A phenylalanine, bulky and aromatic, sat in a loop just beyond the helices of liver-type fatty acid-binding protein, the target of an 88-residue helical minibinder. Nothing was measured in a lab: every structure was computed, and each effect was judged from the predicted interface.

The target sequence: MSYTGKYEVETQENYDAFLKTIGIPDETIEKGRNFKLVTEVVQNGNDFTWNQIYPGHTVTNKFTIGQESEMETVSGKKFKTTVRLENGKLVVNFENYQHTTEIVDGKLVETSVAGGVTLKKTSKRLA

The starting binder: GEDEKEVFKVLKEQGQEFFKKLEEEFESGNPEDRIEVLQEIFDDFRDRAYDELEDKYDEDFIKEYLYQYEINAFPFFMFFAYYYKEYR

Co-folded model of the target and the binder:
Amino acid sequence: MSYTGKYEVETQENYDAFLKTIGIPDETIEKGRNFKLVTEVVQNGNDFTWNQIYPGHTVTNKFTIGQESEMETVSGKKFKTTVRLENGKLVVNFENYQHTTEIVDGKLVETSVAGGVTLKKTSKRLA
Amino acid sequence: GEDEKEVFKVLKEQGQEFFKKLEEEFESGNPEDRIEVLQEIFDDFRDRAYDELEDKYDEDFIKEYLYQYEINAFPFFMFFAYYYKEYR
Repeated sequence: MSYTGKYEVETQENYDAFLKTIGIPDETIEKGRNFKLVTEVVQNGNDFTWNQIYPGHTVTNKFTIGQESEMETVSGKKFKTTVRLENGKLVVNFENYQHTTEIVDGKLVETSVAGGVTLKKTSKRLA
Repeated sequence: GEDEKEVFKVLKEQGQEFFKKLEEEFESGNPEDRIEVLQEIFDDFRDRAYDELEDKYDEDFIKEYLYQYEINAFPFFMFFAYYYKEYR
């Protein structure tokens, strides 16, 4: 089970540059830098349950690799996408945005690429 | 707690309004102004959320969750992809 686990954000590379590029205000960037989102993943073959745990609210998304799935943000905005498994990575593509997720040395490593800038978020596995 | 759930409910509602305004402005607006328009809509989101909650909760409590919501509601699979899909 490659992705199953519970993870907590520990580092972010290019956090400021990425958020500024997409227009997030400087105050929000500064005040949000230290938030440690917890992500819980359950993988059964190609079927994933992906939980993002916020104070007082958990967002749950379920998807199957290669199948179009309806996803939901913490704001309740729904969208459809197909998550693909490429070279061991979970990959989501839109016209001007790519998100990848992989396990590296037991850590959940996510990249977001937009506007020529890559945000890399590394989350440690919780005991 | 119940208080955190109420705050996130308001943030979710105002976040839905944020995306609605973003869609409207990006479909009809000047592409060169999109970053400035996003900043204005972002400010409006915070003002509306604050106005809804300040009668019940103090400023520090509201701000604690407002920034967490902004940073985490908008970055990942949906907001960044949606925003940049429209930003050409």

The model could not place this binder on the target with confidence. Each mutant carried one edit to the running best, initially the starting binder, and was compared with it.

Modeling suggested that, upon E4Y, the binder lost affinity for the target. An aromatic ring replaced an acid in helix 1, but neither version docked reliably, so no contact could explain the loss.

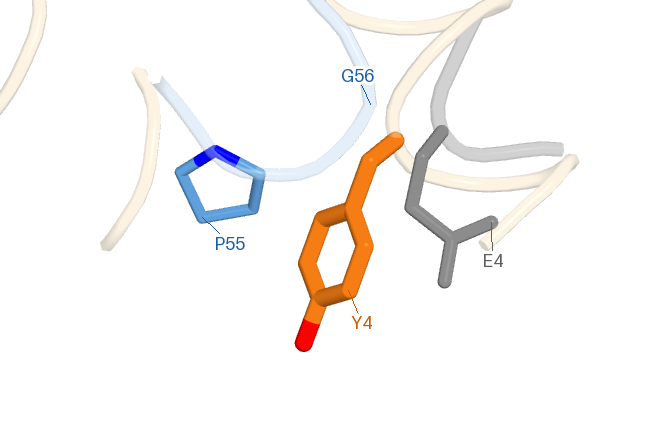
E4Y near target Pro55 and Gly56, with the old side chain gray, the new one orange and target residues blue. The close-ups each come from a single predicted structure, whose polar contacts are dashed; the text goes by what most predictions agree on, which may be fewer bonds.

Per the model, A73K probably impaired recognition of the target. It put a long, positive side chain in place of a methyl group on helix 3, and the placement stayed uncertain.

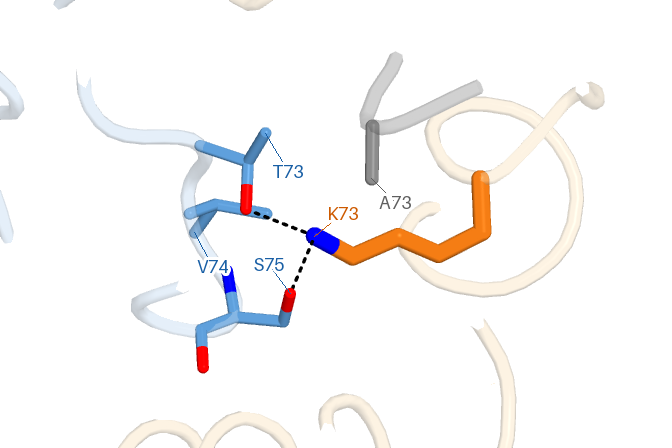
A73K near target Thr73, Val74 and Ser75, with the old binder laid onto the new pose.

Due to Y67V, the predicted interaction was undermined. Valine gave up a ring and a hydroxyl on helix 3, though without a dependable pose neither could be tied to the result.

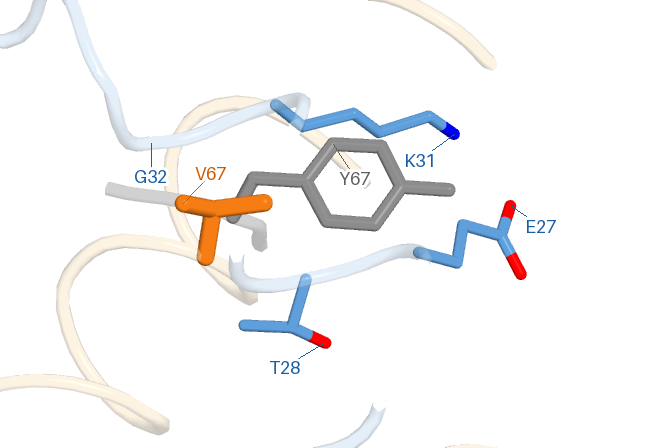
Y67V near target Glu27, Thr28, Lys31 and Gly32.

The thing to know about Y69K is that it weakened the modeled interaction. Trading this helix 3 aromatic for a flexible cation again left the binder without a settled position.

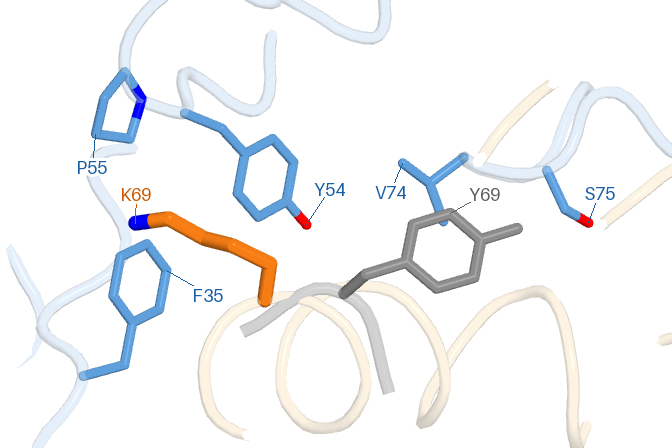
Y69K near target Tyr54, Pro55, Val74 and Ser75.

Here was my read on R46N: probably a loss in affinity. Asparagine shortened this helix 2 side chain and removed its charge, and no trustworthy contacts emerged.

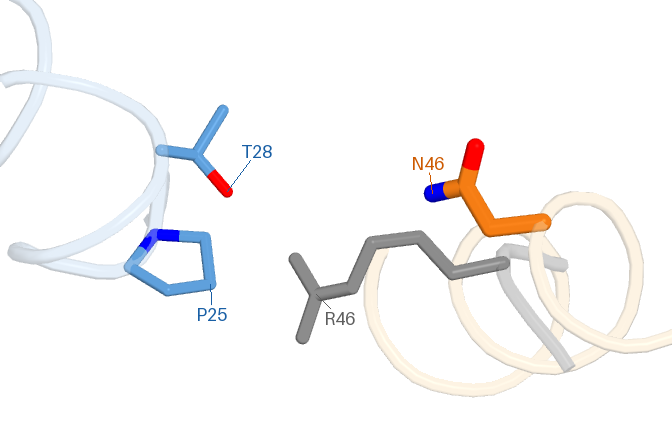
R46N near target Pro25 and Thr28.

Modeling suggested that R46M also cost the binder affinity. The docking remained unclear, but with both a polar and a nonpolar replacement falling short, arginine's charge may have mattered.

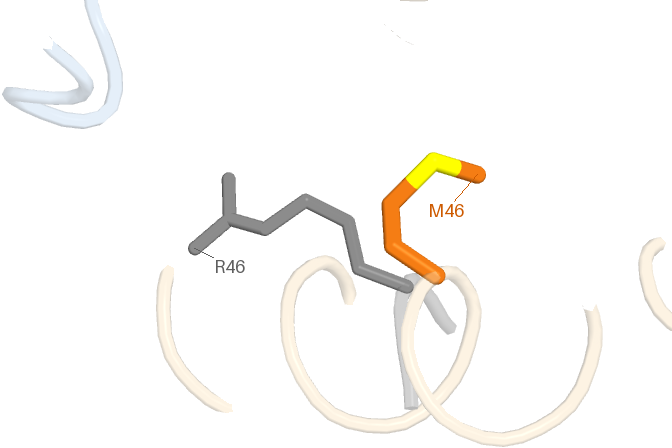
R46M, with the old binder laid onto the new pose and no target residue close enough to draw.

Per the model, Q39Y probably hindered recognition. A ring in place of this helix 2 amide produced no reliable pose either, so the starting binder remained the running best.

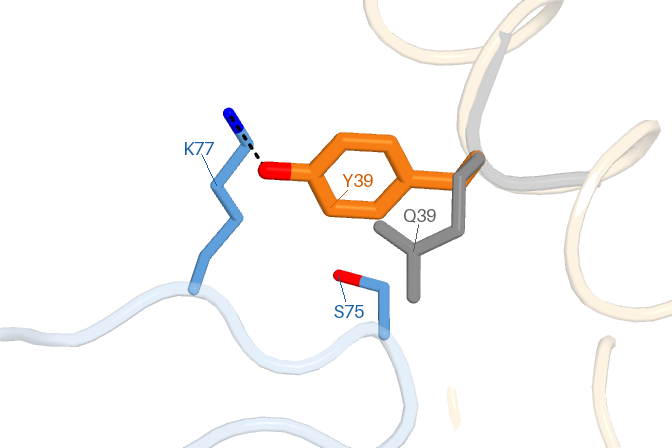
Q39Y near target Ser75 and Lys77, with the old binder laid onto the new pose.

Due to F19E, the predicted interaction was reinforced, and a credible pose appeared. On helix 1, the new Glu19 hydrogen-bonded to target Thr73 and Ser75, including the serine's backbone, and rested against that serine. A carboxylate can accept bonds from hydroxyls and backbone amides as phenylalanine cannot, which plausibly anchored the binder. This mutant became the running best.

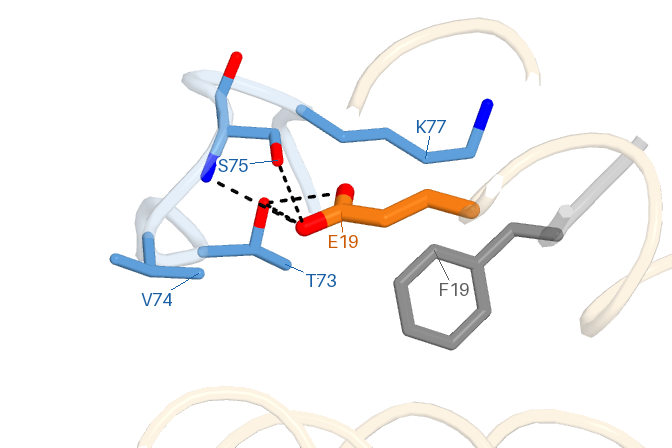
F19E near target Thr73, Val74, Ser75 and Lys77.

The thing to know about I71V is that it left the predicted interaction about the same. On helix 3, isoleucine had leaned on target Thr28, while valine met both Thr28 and Gly32. Binder Phe42 and Glu70 also reached target Ile24 and Thr28, respectively. Either branched side chain seemed to fit, and the edit was not kept.

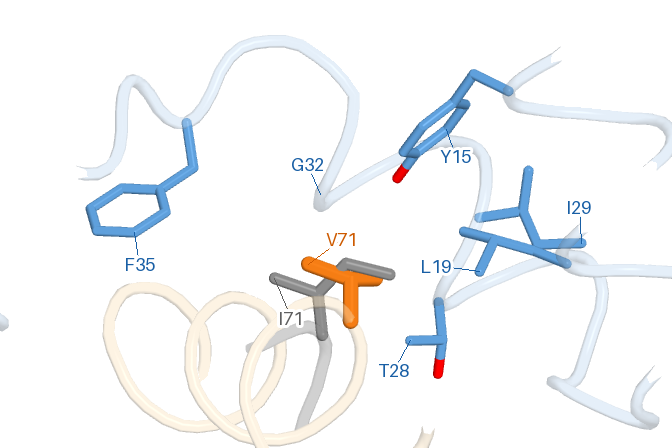
I71V near target Leu19, Thr28 and Gly32.

My read on Y83W: probably no real difference in affinity. On helix 4, tyrosine had lain against target Asn96, whereas the larger tryptophan found no lasting partner. Binder Tyr69 also lost a hydrogen bond to target Ser75. Those contacts apparently counted for little, and the running best stood.

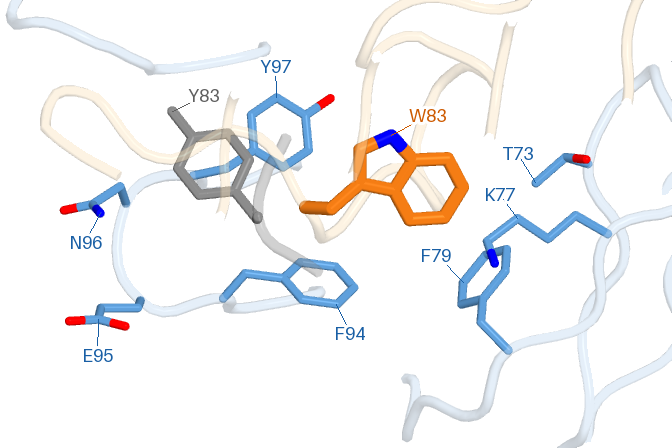
Y83W near target Phe94, Glu95, Asn96 and Tyr97.

Modeling suggested that, upon Q39L, the binder lost affinity. Binder Gln39 had rested on target Pro25, and with leucine the pose became uncertain again. Since tyrosine had also fared worse here, the flexible, polar amide may have suited this spot better than a more hydrophobic group.

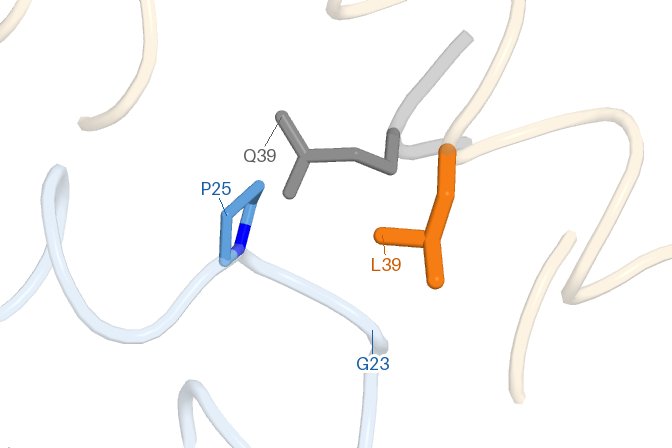
Q39L near target Gly23 and Pro25.

Per the model, A73V probably left recognition intact. Binder Ala73 had touched target Val74; valine held no persistent contact, while binder Phe42 gained one with target Ile24. The position seemed to tolerate a small nonpolar residue, and alanine stayed.

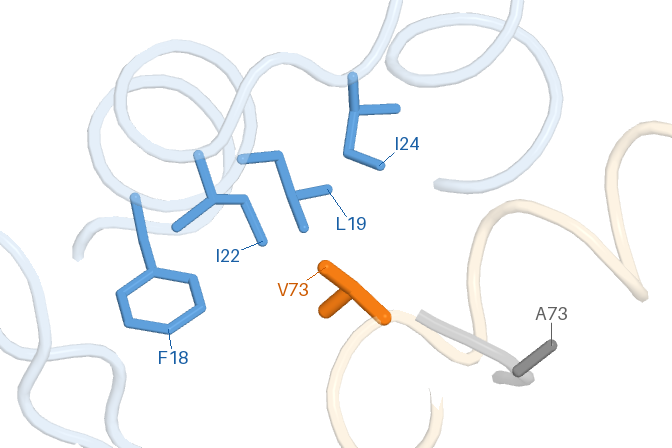
A73V near target Phe18, Leu19, Ile22 and Ile24, with the old binder laid onto the new pose.

Due to E19R, the predicted interaction was severely undermined. Glutamate's hydrogen bonds to target Thr73 and Ser75 gave way to a binder the model could no longer place. Arginine donates hydrogen bonds where glutamate accepts them, and its positive charge may also have been unwelcome near target Lys77.

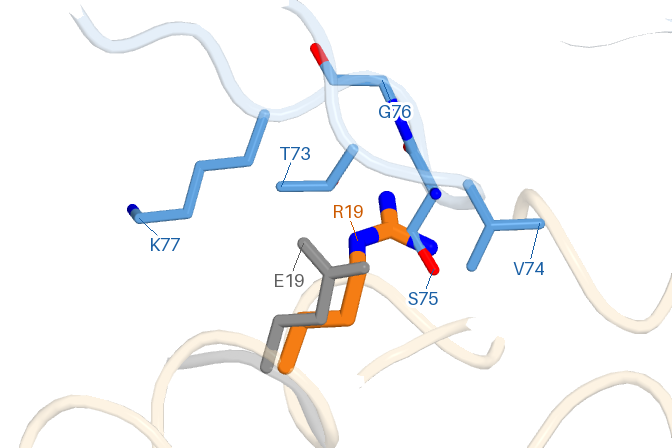
E19R near target Thr73, Ser75 and Lys77, with the mutant laid onto the earlier pose.

The thing to know about F76M is that it strengthened the modeled interaction. On helix 3, phenylalanine had only grazed target Gln52 and Thr73, and methionine had no regular partner. The gains lay elsewhere: binder Gln16 hydrogen-bonded to the backbone of target Ser75, Phe42 met target Ile24, and Glu70 met target Thr28, although binder Glu19 stopped pressing against Ser75. Removing a rigid ring perhaps let the binder settle more comfortably. The edit joined F19E in the running best.

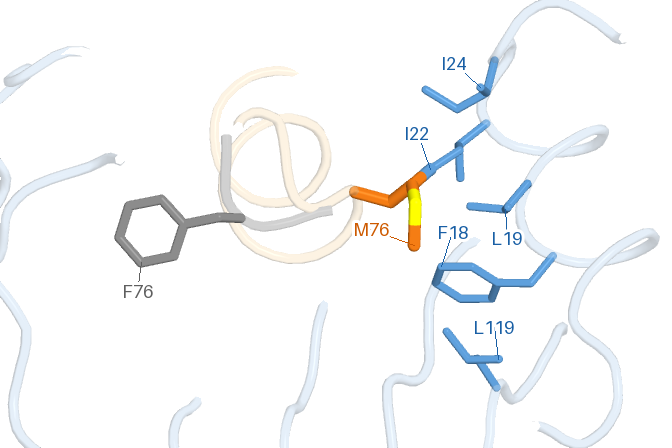
F76M near target Phe18, Leu19, Ile22 and Ile24, with the old binder laid onto the new pose.

Here was my read on Y65M: probably a large gain in affinity. Both side chains lay against target Pro55 from helix 3, but the pose shifted. Binder Phe8 moved from target Tyr54 to Gly56, Met76 reached target Tyr97, and Phe77 reached target Lys77. Binder Glu4 and Tyr69 let go of target Pro55 and Val74, respectively. The slimmer, flexible methionine may have preserved the proline contact while allowing a better overall fit. This edit was carried forward too.

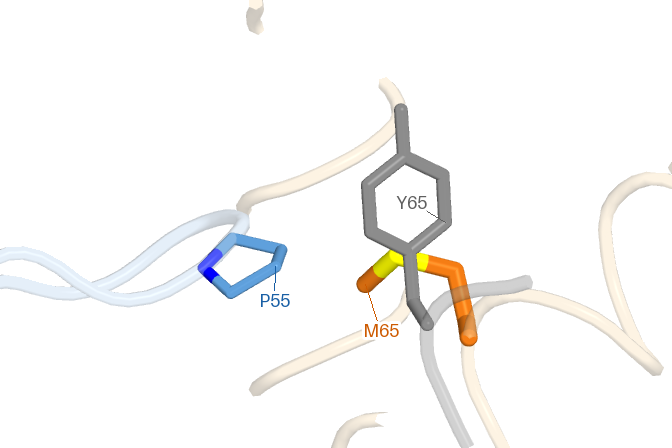
Y65M beside target Pro55.

Modeling suggested that, upon Y69M, the binder lost much of its affinity. Binder Tyr69 had merely brushed target Ser75, while methionine nestled against Val74 and Ser75, and binder Glu4 regained target Pro55. Yet binder Phe8, Phe80 and Tyr83 lost target Gly56, Tyr97 and Thr21, respectively. With lysine also unfavorable earlier, the ring may have helped support the wider interface.

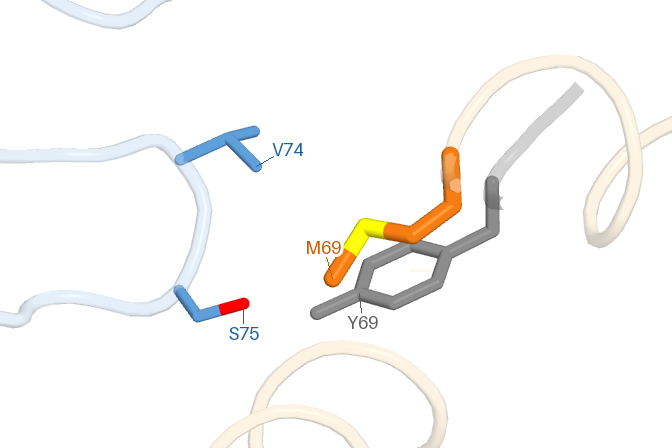
Y69M beside target Val74 and Ser75.

Per the model, I35L probably impaired recognition sharply. On helix 2, isoleucine had no consistent target contact, and leucine just skimmed target Gly23. The pose moved, breaking the bond from binder Gln16 to the backbone of target Ser75 and parting binder Phe42 and Tyr67 from target Ile24 and Thr28. The different branching may have disturbed how the binder's own helices fitted together.

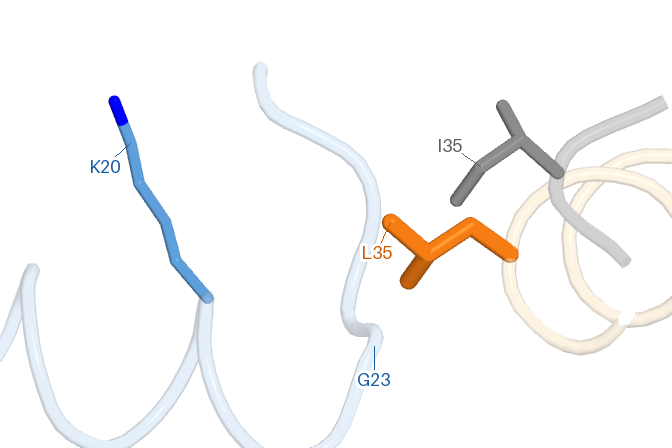
I35L near target Lys20 and Gly23.

Due to E19D, the predicted interaction was badly undermined. Aspartate kept the hydrogen bond to target Ser75, but binder Phe8 and Tyr83 lost target Gly56 and Thr21, and binder Tyr84 lost its hydrogen bond to target Glu95. New contacts from binder Glu4 to target Pro55, and from binder Tyr69 and Ala73 to target Val74, did not compensate. Being one carbon shorter, aspartate may have held the serine only by pulling the rest out of register.

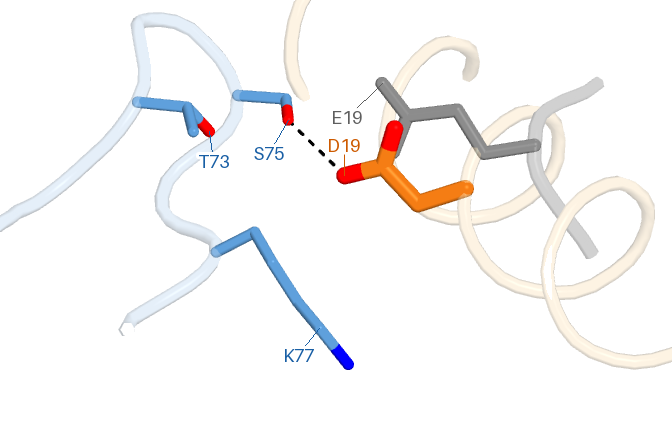
E19D near target Thr73, Ser75 and Lys77.

The overall best combined F19E, F76M and Y65M. It had a confidently modeled interface and was predicted to bind far better than the start.

Its sequence: GEDEKEVFKVLKEQGQEFEKKLEEEFESGNPEDRIEVLQEIFDDFRDRAYDELEDKYDEDFIKEMLYQYEINAFPMFMFFAYYYKEYR

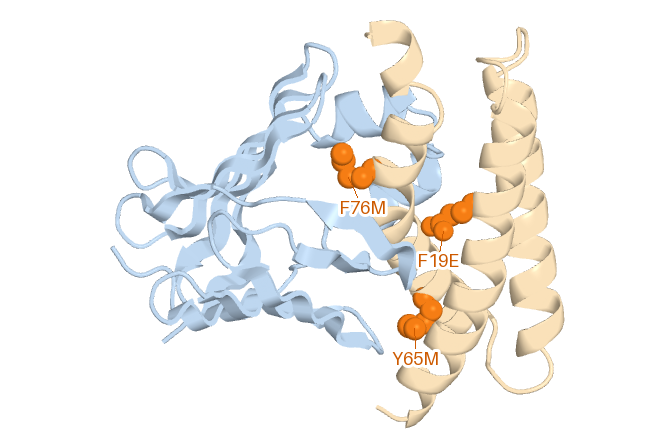
The final complex, with the target pale blue, the binder pale orange and the changed side chains as orange spheres.

For this target, the predictions favored a polar anchor alongside broad nonpolar packing. Target Ser75 took hydrogen bonds from binder Gln16 and Glu19, and position 19 called for both glutamate's charge and its reach. Methionine was preferred to an aromatic at binder positions 65 and 76, against target Pro55 and Tyr97.

The target's helical region, including Phe18, Leu19, Ile22 and the adjoining Ile24, was covered by hydrophobic binder residues: Phe42, Ile71, Pro75, Met78 and Phe79. Binder Arg46 formed a salt bridge with target Glu27, while binder Tyr67 and Glu70 hydrogen-bonded to target Glu27 and Thr28, respectively. Binder Gln68 and Asn72 flanked target Phe35, and the aromatics Phe80, Tyr84 and Tyr87 engaged the target from Phe94 to Tyr97. Most of these binder positions were never varied, so their roles rested on the model's contacts alone.

The predictions argued against a positive, shortened or aromatic side chain at binder position 19, against lysine at 73, and for keeping binder Ile35, Gln39, Arg46, Tyr67 and Tyr69. Above all, they disfavored gaining a local contact at the expense of the fit across the whole site.